The target was the XisI protein from Bacteroidota.

Target sequence: MDRKIKKYQKILTDFLVAESISKDLGTIELQVITDFKNNHFQLVETGWFEKRFIYQVVFHFDIKPNGRVWILVNNTDTLVAEELIKKGIPATDIVLGFHPAHARQYTGFAVA

Starting minibinder sequence: MLTEEELLEFEIEEYRQAIENNGKYLPPPYLERFFSSGDEDDDPEDPAFVVRLRRIIRTYKKALERLKELRAEQ

All structures and outcomes here were computed rather than measured, with each effect judged by comparing predicted interfaces.

The first candidate carried R52→Q, and its predicted interaction with the target was weakened. The binder's R52, on helix 3, had formed a salt bridge with the target's E45 and rested against V58 and T76. Glutamine is shorter and uncharged, so it cannot make that bridge, although the variant's pose was too uncertain to confirm the cause. The starting design remained the incumbent, the best design so far.

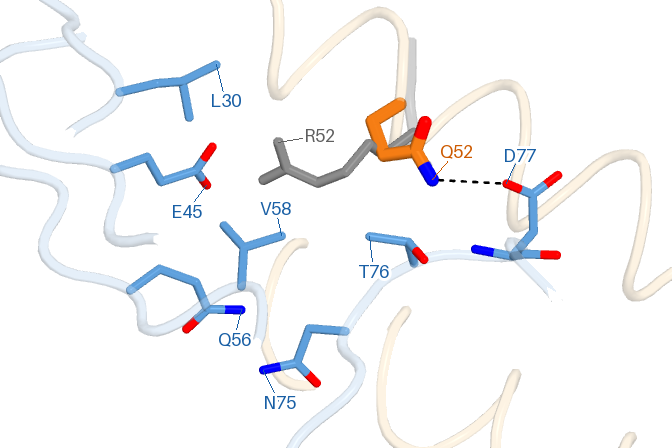
R52→Q near the target's E45, V58 and T76, with the old side chain gray, the new one orange and target residues blue. Dashes in these pictures mark polar contacts in a single prediction; the text goes by what most predictions agree on, which may be fewer bonds.

It seemed that F49→I, placed in the incumbent, was favorable to predicted binding. On helix 3, the binder's phenylalanine had lain against the target's E45, F49 and I54. Isoleucine kept the I54 contact and a backbone hydrogen bond to E45, while the binder's Y30 and V50 now reached the target's F49. The smaller hydrophobic side chain may have let its neighbors close around that ring. This candidate became the incumbent.

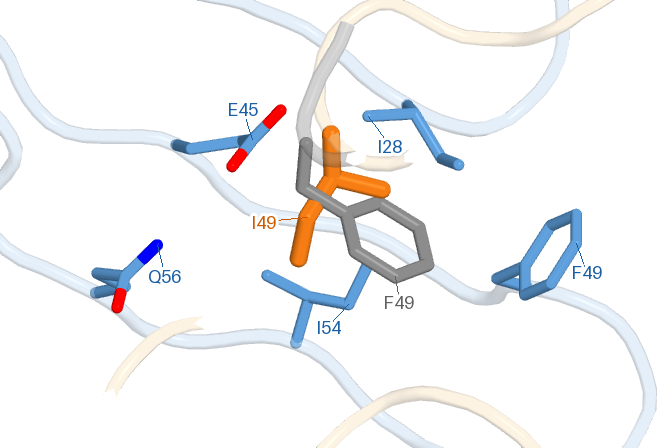
F49→I among the target's E45, F49 and I54.

The effect of E14→H on computed binding was neutral. The binder's glutamate, on helix 1, had touched the target's F98 and H99 and hydrogen-bonded to H99. Histidine stayed against F98 but turned to N74, bonding to its backbone. Elsewhere, the binder's P47 left the target's I28, and I49 lost its bond to E45. Gains and losses apparently balanced, and the swap was not kept.

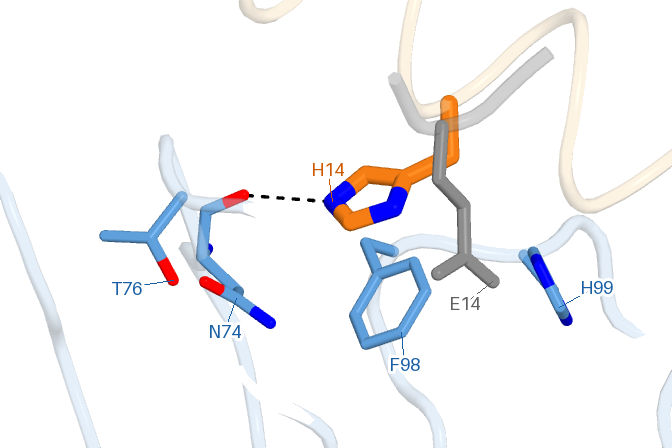
E14→H beside the target's N74, F98 and H99.

The F10→W + I49→K + T59→M form of the binder was predicted to grip the target far less tightly. On helix 1, position 10 shifted from the target's A103 to P100. K49 traded the backbone bond to the target's E45 for a salt bridge, and M59, lacking threonine's hydroxyl, lost a hydrogen bond to D77. The binder's Y15, Y30 and P47 also lost contacts. No single swap could be blamed, but a new salt bridge was evidently not enough, and the incumbent stood.

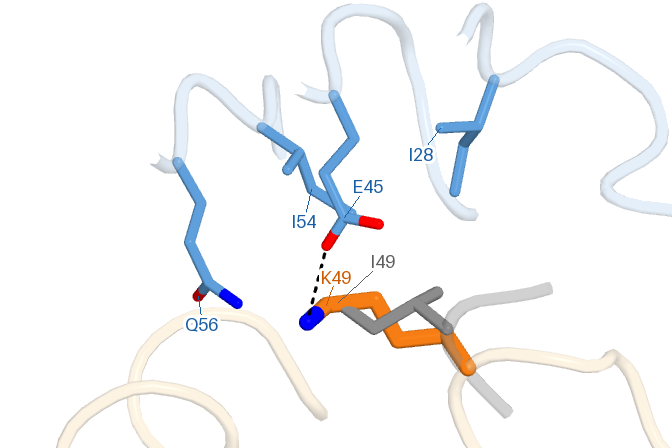
I49→K near the target's E45 and I54.

In the A18→G + I56→M variant, the modelled interaction was greatly weakened. The binder's A18, on helix 1, had sat against the target's N75, which glycine hardly reached. On helix 3, methionine added N75 to isoleucine's contacts with T76 and D77, but the binder's Y15 and T59 lost, respectively, their packing and hydrogen bond with D77. Glycine may have loosened the helix, or methionine may have disturbed its neighbors. Both swaps were dropped.

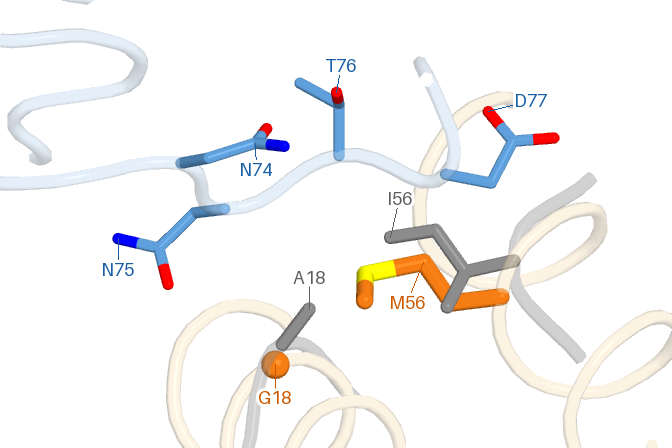
I56→M and A18→G around the target's N75, T76 and D77.

Together, F10→L + E14→H appeared favorable to predicted binding. The binder's L10 touched the target's A103 as phenylalanine had, and H14 again bonded to the N74 backbone and lay against N74 and F98. This time the contacts of the binder's P47 and I49 survived. Since histidine alone had been neutral, the smaller leucine probably contributed, either directly or by accommodating the histidine one helical turn away. The pair entered the incumbent.

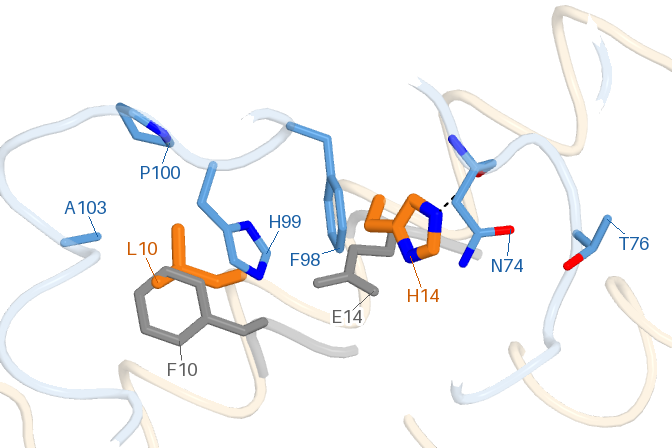
E14→H and F10→L near the target's N74, F98, H99 and A103.

The net effect of L10→K + P27→D + Y30→F on predicted binding was neutral. The binder's K10 only grazed the target's H99 and A103. In the loop after helix 1, D27 replaced proline's contact with the target's F49 with a salt bridge to the target's R52, but sat near the like-charged E50. The binder's F30 still met the target's F49, so that contact needed no hydroxyl. Attraction may have been offset by repulsion and lost packing, and the incumbent was retained.

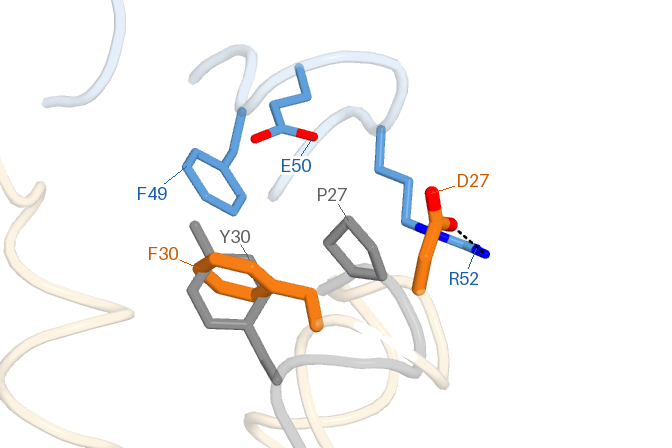
P27→D and Y30→F beside the target's F49, E50 and R52.

The L2→P + A48→P form was expected to grip the target about as tightly as the incumbent. Near the binder's N-terminus, proline took over leucine's contact with the target's Y106. At the start of helix 3, where alanine had only skimmed the target, proline settled against L30. Chain ends and first helical turns often tolerate proline, which may explain the small effect. Neither swap was carried forward.

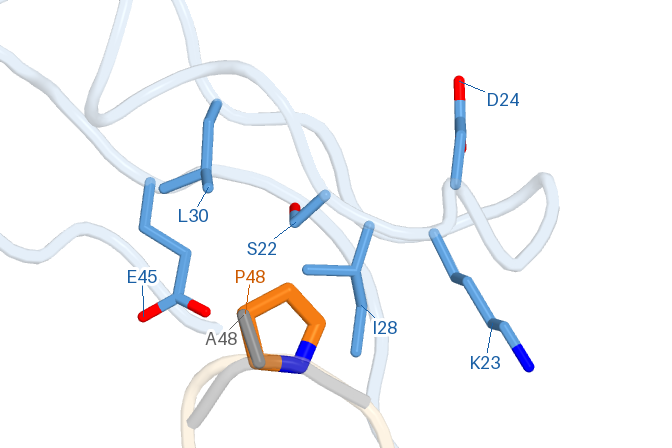
A48→P near the target's D24, L30 and E45.

With N21→S + P47→N, the predicted interaction was severely weakened. The binder's N21, on helix 1, had pressed against and hydrogen-bonded to the target's N75, while its loop residue P47 had covered the target's I28 and F49. Serine has less reach, and asparagine is a poor match for a hydrophobic patch. Either could have mattered, but the complex could not be modelled reliably, so the new contacts were unknown. The incumbent stayed.

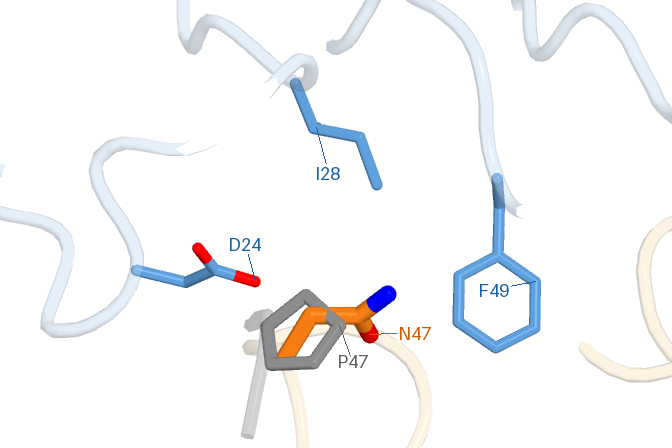
P47→N near the target's D24, I28 and F49.

Placed in the incumbent, V50→W seemed strongly unfavorable to computed binding. Both side chains at this helix 3 position touched the target's F49. The binder's Y30 gained a hydrogen bond to the target's E50, and the bond to the target's Q56 passed from the binder's N22 to the backbone of N21. These shifts did not clearly explain so large a loss, though tryptophan may have been too bulky for a space that suited valine. It was discarded.

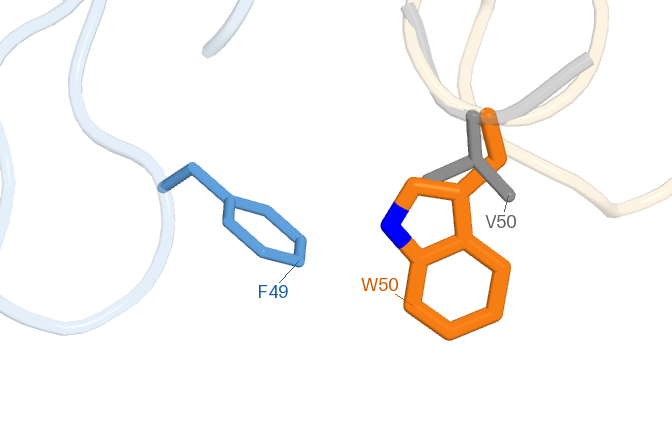
V50→W against the target's F49.

The effect of A48→S on modelled binding was neutral. Where the binder's alanine had made only glancing contact, serine hydrogen-bonded to the target's D24 and E45. Polar groups must give up bonds to water to pair with each other, which could be why the new bonds brought no clear gain. The incumbent kept its alanine.

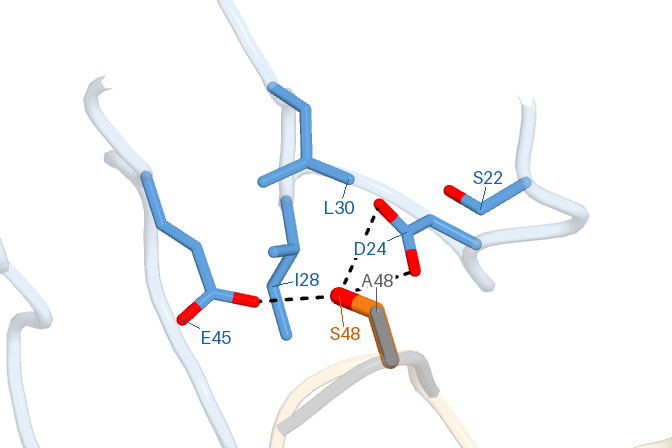
A48→S beside the target's D24 and E45.

The A18→P + P44→E + A48→K form was predicted to hold the target less tightly. The binder's P18 still touched the target's N75, and loop position 44 lost its faint contact with K23. K48 reached L30 and the backbone of the target's E19 and I21, but the binder's H14 left N74 and I49 lost its bond to E45. A proline in the middle of helix 1 could have distorted it, though that swap was not tested alone. The candidate was set aside.

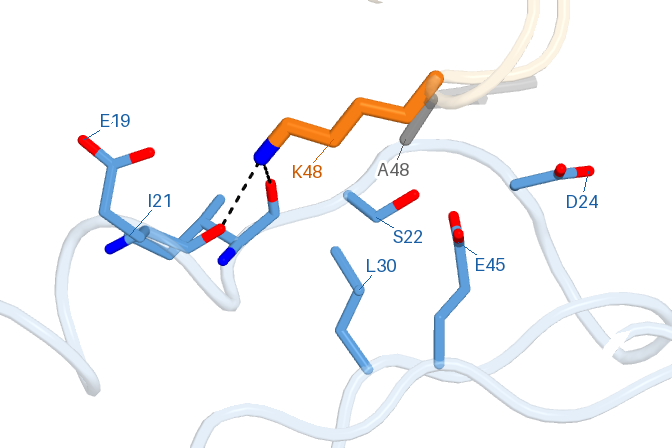
A48→K near the target's E19, I21 and L30.

In the P27→S + I56→M variant, the computed interaction was much weaker. The binder's S27 gave up proline's contact with the target's F49 and only brushed E50 and the target's R52. M56 touched T76 and D77, but the binder's Y15 and T59 again lost their interactions with D77. Seeing this in both methionine candidates suggested that the long side chain disturbed that site, although each carried another swap. The incumbent was unchanged.

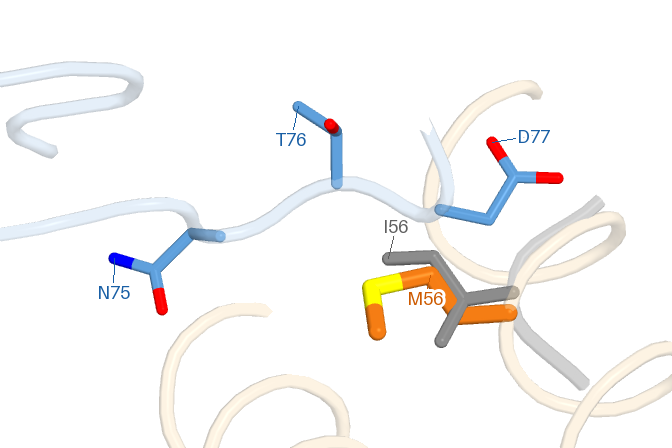
I56→M beside the target's N75, T76 and D77.

R52→T appeared highly unfavorable to predicted binding. The binder's threonine kept the contact with the target's T76 but lost both V58 and the salt bridge to E45. Together with the glutamine result, this suggested that the position needed arginine's length, its positive charge or both. Arginine stayed.

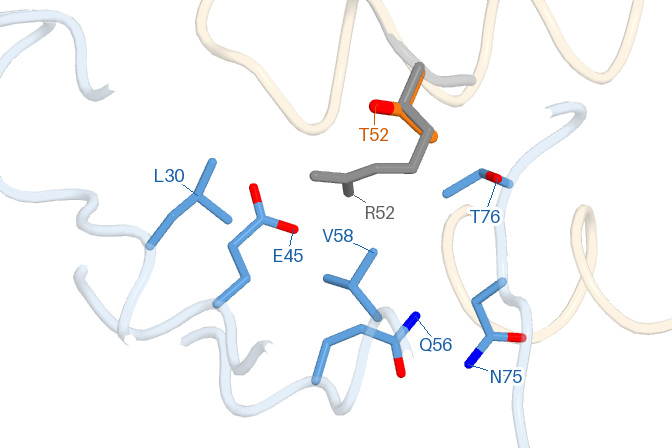
R52→T among the target's E45, V58 and T76.

The effect of L2→I + L7→E + R55→L on expected binding was strongly negative. The binder's I2 still lay against the target's Y106. On helix 1, E7 lost leucine's light touch on Y106 and T107, and on helix 3, L55 grazed D77 as arginine had. Such small contact changes did not account for the drop, and none of the swaps was kept.

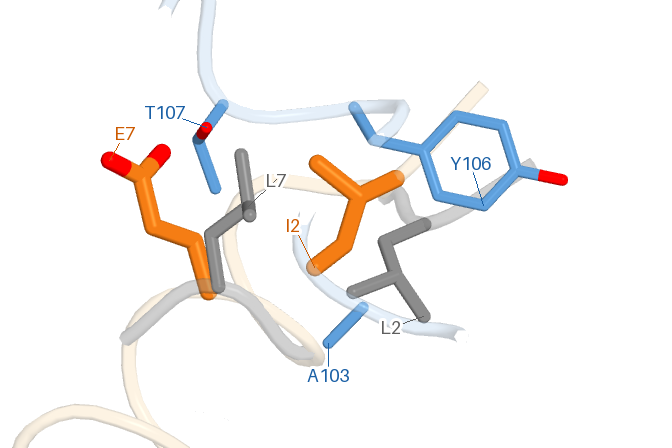
L2→I and L7→E near the target's A103, Y106 and T107.

The E6→Q + P29→E + I56→V form was predicted to grip the target more tightly. Binder positions 6 and 29, on helices 1 and 2, made no lasting target contact before or after. V56 touched the target's T76 and D77, whereas the incumbent's isoleucine had touched only T76, and the binder's Y25 gained packing against the target's Y55. The bond to Q56 moved from the binder's N22 to N21, as it had in several weaker candidates, so that shift was no guide. Compact valine may have fitted better, but the other swaps could have acted through charge or helix shape. All three joined the incumbent.

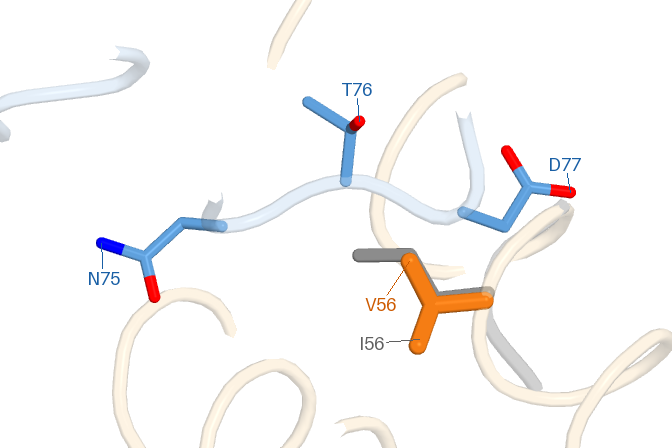
I56→V beside the target's N75, T76 and D77.

In the H14→E + A18→G variant, the predicted interaction was weakened. The binder's E14 exchanged histidine's contacts with the target's N74 for the earlier ones with H99, and G18 again scarcely reached N75. Glutamate and histidine had performed alike before, which cast suspicion on glycine, though the surrounding sequence had since changed. The incumbent held.

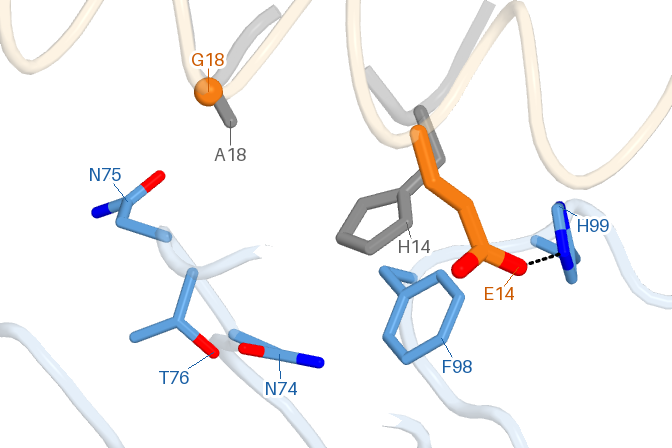
H14→E and A18→G near the target's N74, N75, F98 and H99.

The best design overall carried E6→Q + F10→L + E14→H + P29→E + F49→I + I56→V. Its interface was modelled with confidence, and its predicted binding was far better than that of the starting design.

Final sequence: MLTEEQLLELEIEHYRQAIENNGKYLPPEYLERFFSSGDEDDDPEDPAIVVRLRRVIRTYKKALERLKELRAEQ

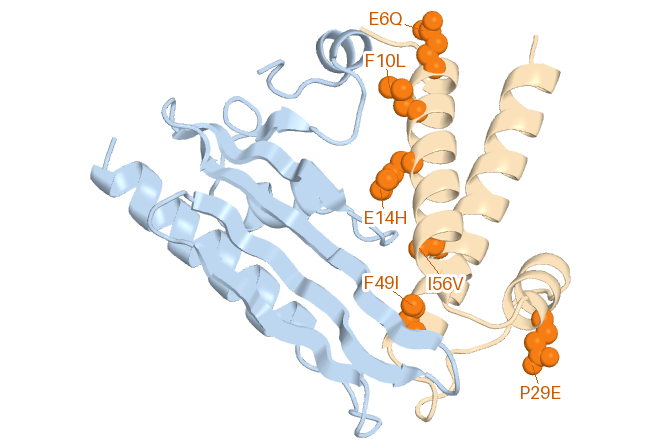
The final complex, with the target pale blue, the binder pale orange and side chains that differ from the start as orange spheres.

For this target, the predictions favored a long, positive side chain at binder position 52, where arginine paired with the target's E45 and lay across V58 and T76. They also favored close-fitting hydrophobic residues: isoleucine at 49 against the target's I54, valine at 50, and the binder's L26, P27, Y30 and P47 around the target's F49. The binder's Y25, never varied, spanned the target's F53 to Q56.

Around the target's N74 to D77, the favored design used histidine at 14, alanine at 18 and asparagines at 21 and 22, with compact valine at 56 and Y15 and T59 engaging D77. Leucines at binder positions 2 and 10 met the target's Y106 and A103.

The clearest things to avoid were short, neutral residues at binder position 52 and tryptophan at 50. Methionine at 56, glycine or proline at 18, and the loss of N21, P47 or T59 were also suspect, though tested only alongside other swaps. Extra hydrogen bonds at 48 brought no clear benefit, and every predicted improvement included a hydrophobic side chain at the interface becoming smaller.